The target is phosphopantetheine adenylyltransferase from Williamsoniiplasma.

Target sequence: MLEKQKIMFAGSFDPMHQGHLALIHRALKFFDQVVIVVTNNPEKTDQTDVDIRVQQIQTLIQNNPNIEIMINQNQLTIDFAQMHNLKFLLRGVRNIEDFSFEVEMAQANKILNPNIETIILISDAEDAKISSRFIQQIDKIRKK

Starting binder sequence: SNPIFASEELTAEDAARLVRLIQEYVANSPKSDLVVDIAVLIRGNGEIVLEVADEEEDNELLRRIIRKAKEELNQ

Predicted structure:
């Protein structure tokens, strides 16, 4: 099997921030390519123009060949994924408490399209704080 | 680096426990800059699979962490 594995990361990205970018780069440890799908919410009247959001994202990802950008104007994320033959959805959770909610959402998406698989990446500020605290403890030992 | 398959056929509750245990063992690891990504795959058939990745070429420490976490999960 040599087919490139792609994963879709959908959101409004208004604007994309470092948390989103970190999640994308972590997803590239498991997948060959990330497809960023910029989604319009037709119920929002104050959202930034999608072309401006795409331009900002392009600046953040520079010329990374493993990251692609698409625009979803008005389709459900699951329908957009099926239309573009994207079989994997990326979700990020900051903590274990939100995990059950994301499992429920993934199970609902399976009902709508059983060929879609959801990847939940667990990466949050609590993990970063724990790692930093551990490093600080090691630094104290090394200085003695 | 290649993701390490950690477990399959997990309940959602056991998957959450395994993630927590792996995070705790990573946080207490002797390697000061060990950062891992934990991926939970929810398959179309409902199966929950857990994979873990880091940037190390040699993942032996990570394999030990996963093994200890799985052992504790079954206690």

All structures and effects described here are computed predictions, and no binding was measured.

## Mutant 1

Gln23→Arg lies in the binder's first helix and Leu41→His in its first strand. The starting design has no reliable docking position, so neither original residue has assignable contacts.

For this mutant, predicted affinity improves greatly, and it becomes the parent. Arg23 hydrogen-bonds to the backbone of target Arg94 and packs against Ile122. His41 lies against target Glu117 and Ile119 and hydrogen-bonds to the glutamate, which leucine's side chain cannot do. These polar contacts may fix the binder's orientation, although their contributions are not separated.

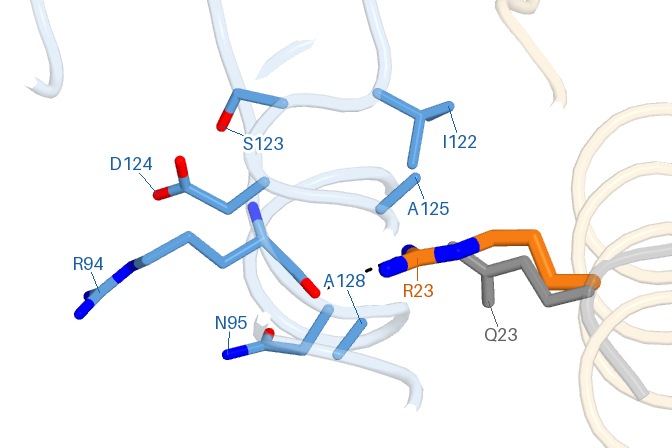
Gln23→Arg near target Arg94 and Ile122, with the old side chain gray, the new one orange and target residues blue. In every panel, a dashed line is a polar contact in that particular model; some don't hold up in repeat predictions, and the text doesn't count them.

## Mutant 2

Val19→Thr and Arg23→His alter two first-helix residues that rest on target Ile122. Arg23 also bonds to the backbone of target Arg94.

The modelled association is on par with the parent's, and the parent stays. Thr19, similar in shape to valine, keeps the Ile122 contact, while His23 moves against target Asp124. Arginine's backbone hydrogen bond appears dispensable here.

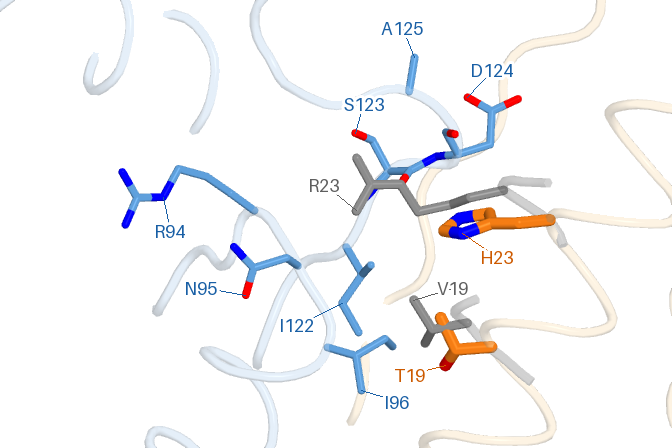
Arg23→His and Val19→Thr beside target Ile96, Ile122 and Asp124.

## Mutant 3

Arg23→Glu reverses the charge of the residue touching target Arg94 and Ile122. Leu34→Ile changes a loop residue with no persistent target contact.

Predicted binding is probably indistinguishable from the parent's, and neither substitution is kept. Ile34 remains free of the target, and Glu23 sits near the like charge of target Asp124. Since even this is tolerated, His41 may be the more important of the first two substitutions.

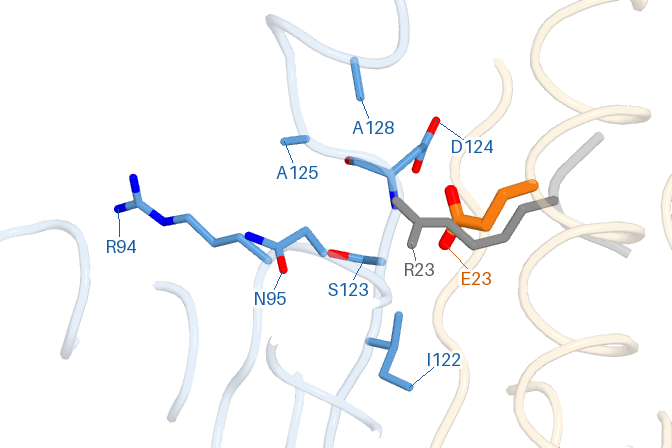
Arg23→Glu near target Arg94, Ile122 and Asp124.

## Mutant 4

Glu51→Gln and Ala53→Val fall in the binder's second strand. Both old residues pack against target Phe30, and Ala53 also touches Lys29.

Judged against the parent, the pair confers improved predicted binding, and both are carried forward. Gln51 and Val53 still meet Phe30. Removing a charge and adding a little hydrocarbon plausibly suit this aromatic ring, though either could be responsible. Elsewhere, binder Ala12 gains contact with target Val103, and Arg23 now bonds to the backbone of target Ile122, despite approaching the positive Arg26.

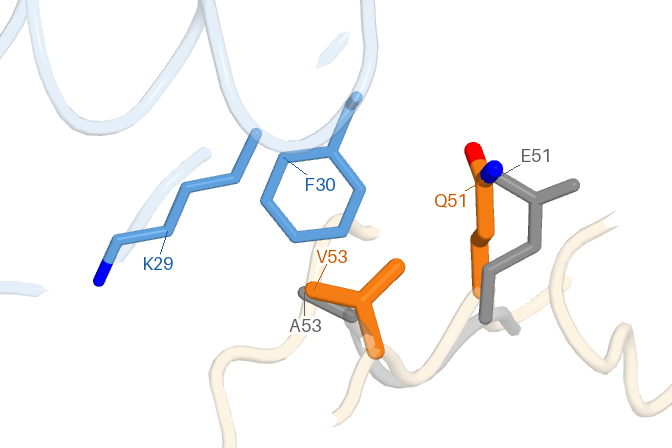
Ala53→Val and Glu51→Gln beside target Lys29 and Phe30.

## Mutant 5

His41→Leu and Val53→Ala restore two starting residues. In the parent, His41 hydrogen-bonds to target Glu117 and packs against it and Ile119, while Val53 touches Phe30.

The mutant is predicted to associate far less readily than the parent and is discarded. It has no dependable bound position. Because Ala53 is compatible with docking in mutant 1, the loss of histidine and its hydrogen bond is the likelier cause.

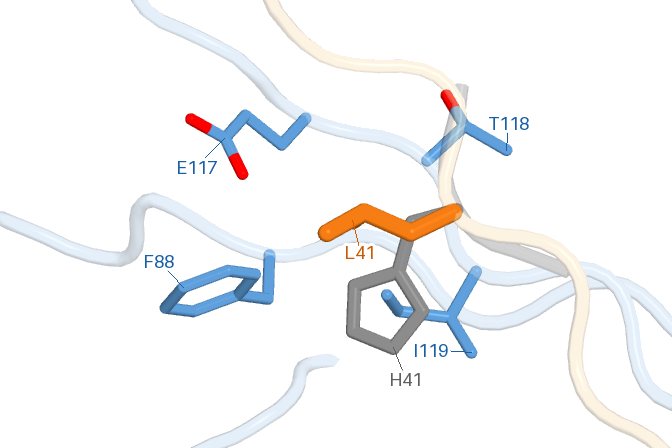
His41→Leu beside target Glu117 and Ile119.

## Mutant 6

Arg23→Met replaces the helix residue bonded to the backbone of target Ile122. Glu55→Arg replaces a loop residue that forms a salt bridge with target Lys29.

Computed affinity declines, so the parent is retained. Met23 only grazes target Ile122, Ser123 and Ala125. Arg55 finds a salt bridge with target Asp124 but lies close to the positive Arg26 and Lys29. Repulsion there, the lost bond at position 23, or both may outweigh the new pairing.

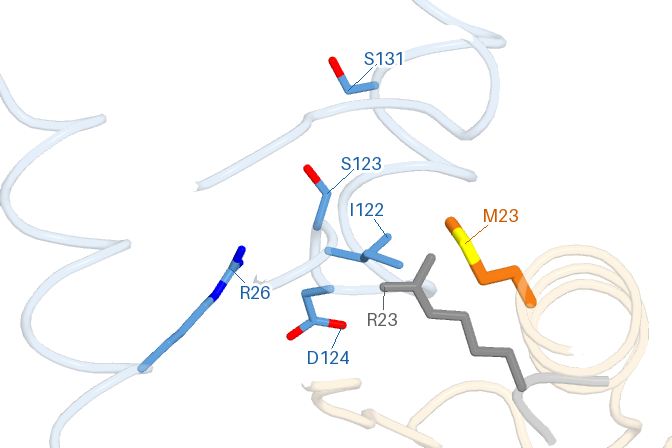
Arg23→Met near target Arg26, Ile122 and Ser123.

## Mutant 7

Asp54→Ala changes a loop residue and Glu60→Asp a residue of the binder's second helix. Neither original residue has a lasting contact with the target.

The modelled association is favored over the parent's, and this mutant becomes the new parent. Neither new residue engages the target, and the salt bridge from binder Glu55 to target Lys29 disappears. The contacts do not explain the gain.

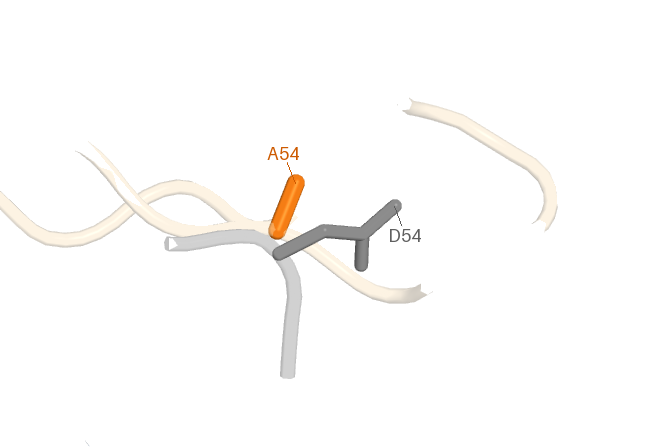
Asp54→Ala, with no target residue close enough to be drawn.

## Mutant 8

Ser32→Pro and Glu55→Lys alter binder loop residues that make no consistent target contact in the current parent.

Predicted binding is probably looser than the parent's, and both are dropped. The new residues also stay clear of the target, while binder Val36 gains contact with target Lys29. Proline may constrain the loop, or lysine may be disfavored by the target's positive patch, as Arg55 may be, but the contacts establish neither.

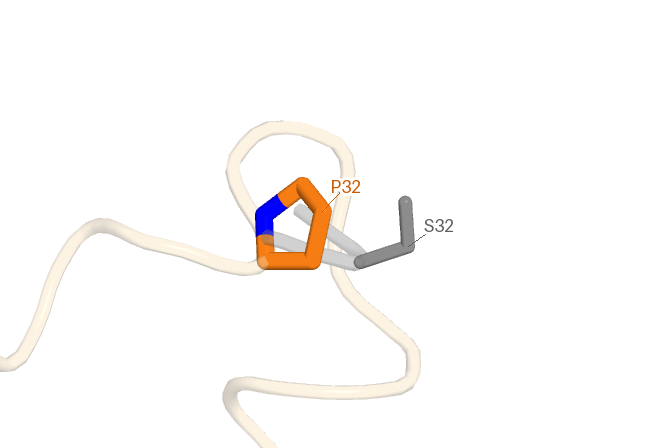
Ser32→Pro, with no target residue within drawing range.

## Mutant 9

Gly44→Gln adds a side chain to the loop after the first strand, where glycine brushes target Pro114, Ile116 and Glu117. Val52→Ala shortens a second-strand residue without a regular target contact.

Relative to the parent, the pair confers diminished predicted binding and is set aside. Gln44 touches target Asn115 and bonds to its backbone, and Ala52 grazes Phe30. However, binder Arg43 loses its salt bridge to target Glu117, and Arg23 its bond to Ile122. Glycine may permit a turn that positions neighboring Arg43.

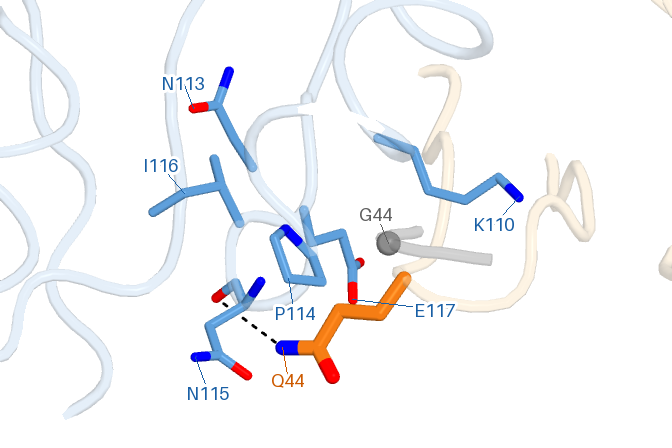
Gly44→Gln beside target Pro114, Asn115 and Glu117.

## Mutant 10

Arg20→Trp changes a first-helix residue resting on target Ile96. Ile42→His changes a first-strand residue that packs against target Val103 and Ile120 and pairs with the backbone of Thr118.

The mutant is expected to associate much less readily, leaving the parent in place. Trp20 still touches Ile96. His42 keeps the backbone pairing but turns toward target Ala106, Gln107 and Thr118, and binder Gly46 loses its bond to Gln107. A polar ring is probably a poor replacement in the hydrophobic site, although tryptophan's bulk may contribute.

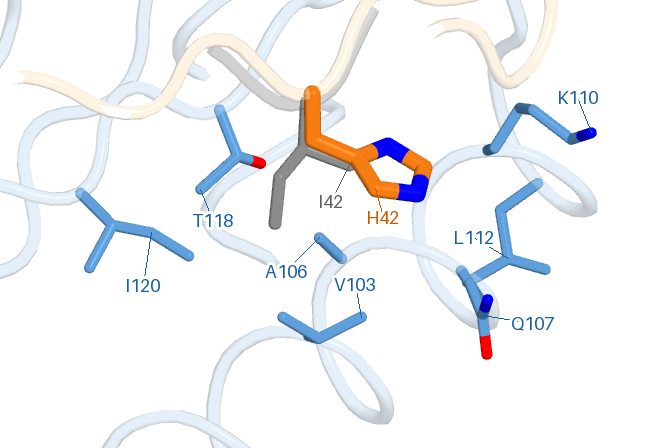
Ile42→His among target Val103, Gln107, Thr118 and Ile120.

## Mutant 11

Arg23→Phe replaces the residue now bonded to the backbone of target Ile122 and Ser123. Val53→Tyr enlarges a residue lying against target Phe30.

Predicted affinity falls sharply, and the mutant is rejected. Phe23 packs against target Ile122 and Asp124, and Tyr53 against Phe30, but the binder shifts. Its Ala12, Ala15 and Ala39 lose contact with target Val103, Phe99 and Phe30, respectively. One or both rings may be too large to let these small residues sit close.

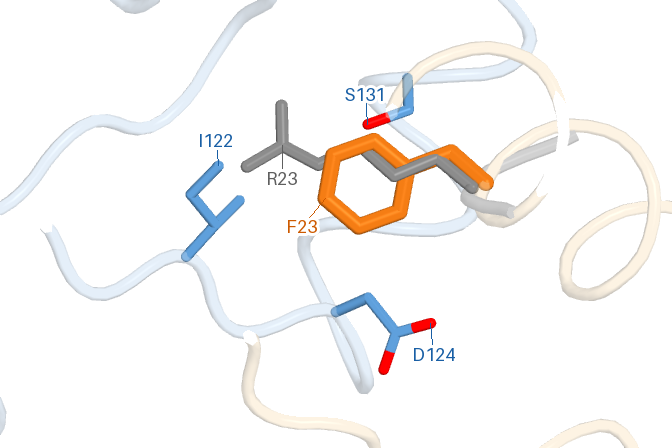
Arg23→Phe near target Ile122 and Asp124, with the old binder laid onto the new pose.

## Mutant 12

Arg43→Tyr removes a first-strand residue that packs against target Glu117 and forms a salt bridge with it. Val53→Arg places a charge at the contact with target Phe30.

The computed association is strongly disfavored relative to the parent, which is kept. No reliable docking position remains. Tyrosine cannot supply the salt bridge, and a long, positive side chain probably suits Phe30 poorly with target Lys29 next door. Either could account for the result.

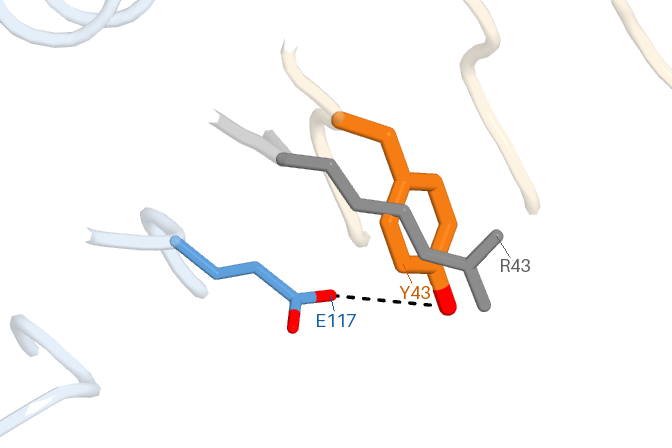
Arg43→Tyr beside target Glu117.

## Mutant 13

Ala12→His enlarges a first-helix residue that touches target Val103. It is paired with Arg43→Tyr, again replacing the salt-bridge partner of target Glu117.

Predicted binding is probably far looser than the parent's, and neither is adopted. His12 hydrogen-bonds to target Ser100 and touches Val103, while Tyr43 only packs against Glu117. The binder shifts, losing the bonds from its Arg23 to target Ile122 and its Gly46 to target Gln107. Both Tyr43 mutants fare badly, which suggests that the salt bridge matters, though His12 may also crowd the helix.

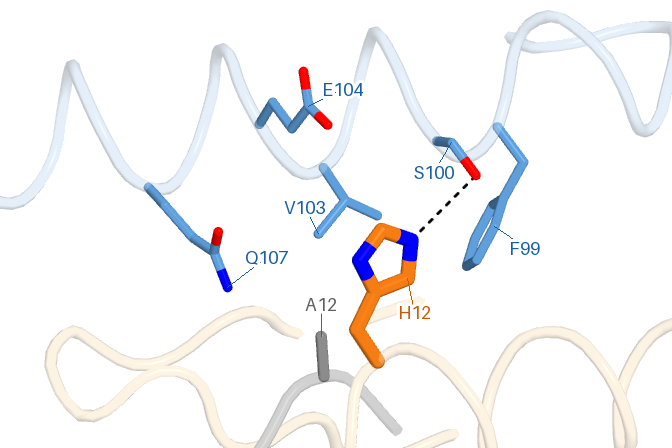
Ala12→His facing target Ser100 and Val103.

## Mutant 14

Val19→Ala trims a helix residue that now only skims target Ile96 and Ile122. Val40→Leu lengthens a first-strand residue that packs against target Phe99 and pairs with the backbone of Ile120.

Judged against the parent, the pair confers greatly diminished predicted binding and is not kept. Leu40 preserves both contacts, and Ala19 remains marginal. Yet binder Ala15 leaves target Phe99, and Arg23 loses its bond to Ile122. The changed volumes may disturb how the binder's helix and strand fit around Phe99.

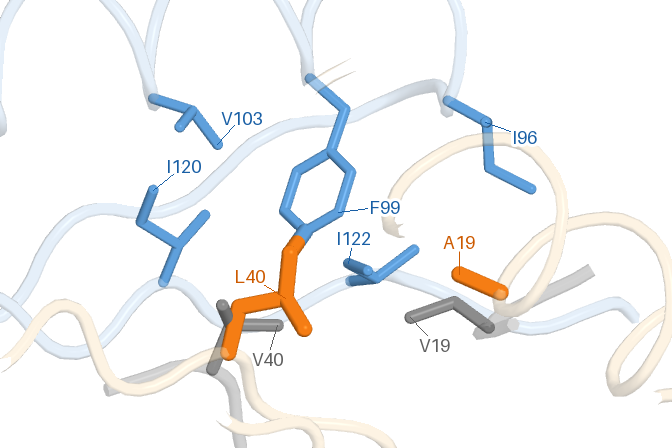
Val40→Leu and Val19→Ala near target Ile96, Phe99 and Ile120.

## Mutant 15

Val40→Glu puts a charge in the residue that meets target Phe99 and the Ile120 backbone. Gln51→Ile replaces a polar residue lying on target Phe30.

The mutant is modelled to associate far less readily, and the parent stands. The binder has no well-defined position on the target. Burying a carboxylate against Phe99 is the more plausible cause, although an effect of Ile51 cannot be excluded.

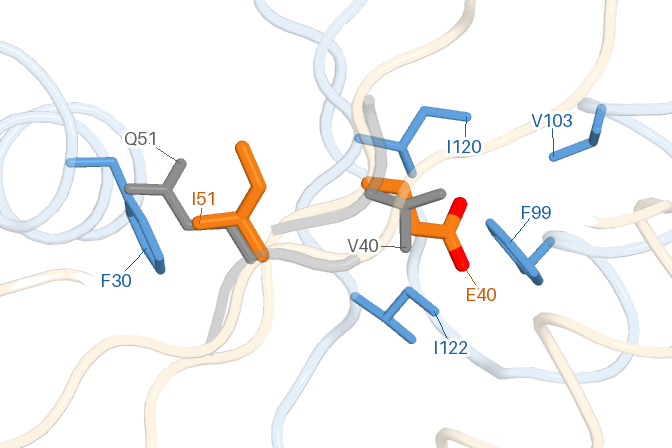
Gln51→Ile and Val40→Glu near target Phe30, Phe99 and Ile120, with the mutant laid onto the earlier design's pose.

## Mutant 16

Glu9→Lys reverses the charge of a loop residue with no stable target contact. Gly44→Ser adds a small side chain where glycine lightly touches target Pro114, Ile116 and Glu117.

Predicted affinity declines, and the parent is unchanged. Lys9 stays off the target, and Ser44 packs against target Asn115. As with Gln44, binder Arg43 loses its salt bridge and Arg23 its bond to target Ile122. The repeated pattern suggests that even a small side chain disturbs this turn.

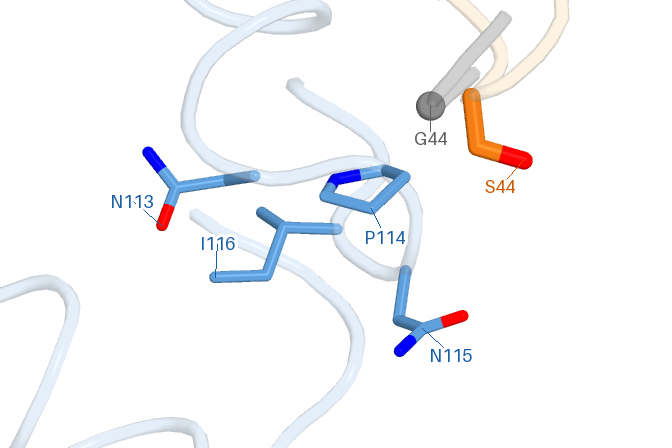
Gly44→Ser beside target Pro114, Asn115 and Ile116.

## The final design

Mutant 7 is the best overall, with a confidently modelled interface and much better predicted binding than the start. It carries Gln23→Arg, Leu41→His, Glu51→Gln, Ala53→Val, Asp54→Ala and Glu60→Asp.

Final binder sequence: SNPIFASEELTAEDAARLVRLIREYVANSPKSDLVVDIAVHIRGNGEIVLQVVAEEEDNDLLRRIIRKAKEELNQ

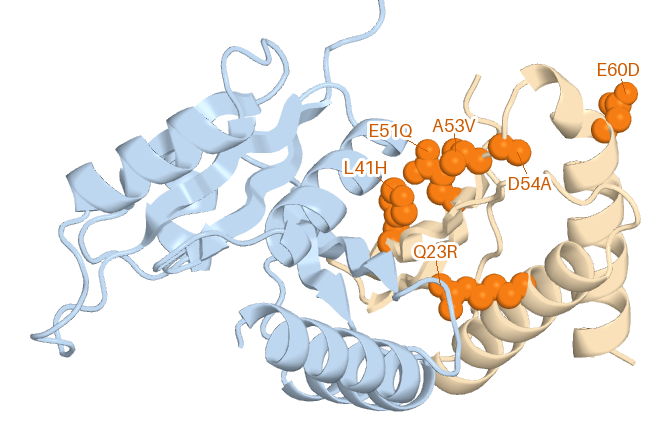
The final complex, with the target pale blue, the binder pale orange and side chains that differ from the start shown as orange spheres.

The predictions favor a binder strand that pairs with the backbone of target Thr118 and Ile120. On that strand, Val40 and Ile42 supply compact hydrophobic side chains for target Phe99, Val103 and Ile120, while His41 and Arg43 offer a hydrogen bond and a positive charge to target Glu117. Glycine is favored at binder position 44.

Around this strand, the binder's Ala12, Ala15 and Ala16 let its helix lie close to target Val103 and Phe99. Binder Ala39, Gln51 and Val53 cover target Phe30 with uncharged side chains of modest size, and binder Asp37 pairs with target Arg26 and Lys29. Position 23 bonds to the target backbone as arginine but accepts other polar residues in an earlier parent.

Although the substitutions are tested only in pairs, the predictions argue against charged or polar residues at binder positions 40 and 42, bulky ones at 12 and 53, positive charge at 55, and any loss of the partners for target Glu117. New contacts seem to bring little benefit when they displace existing ones.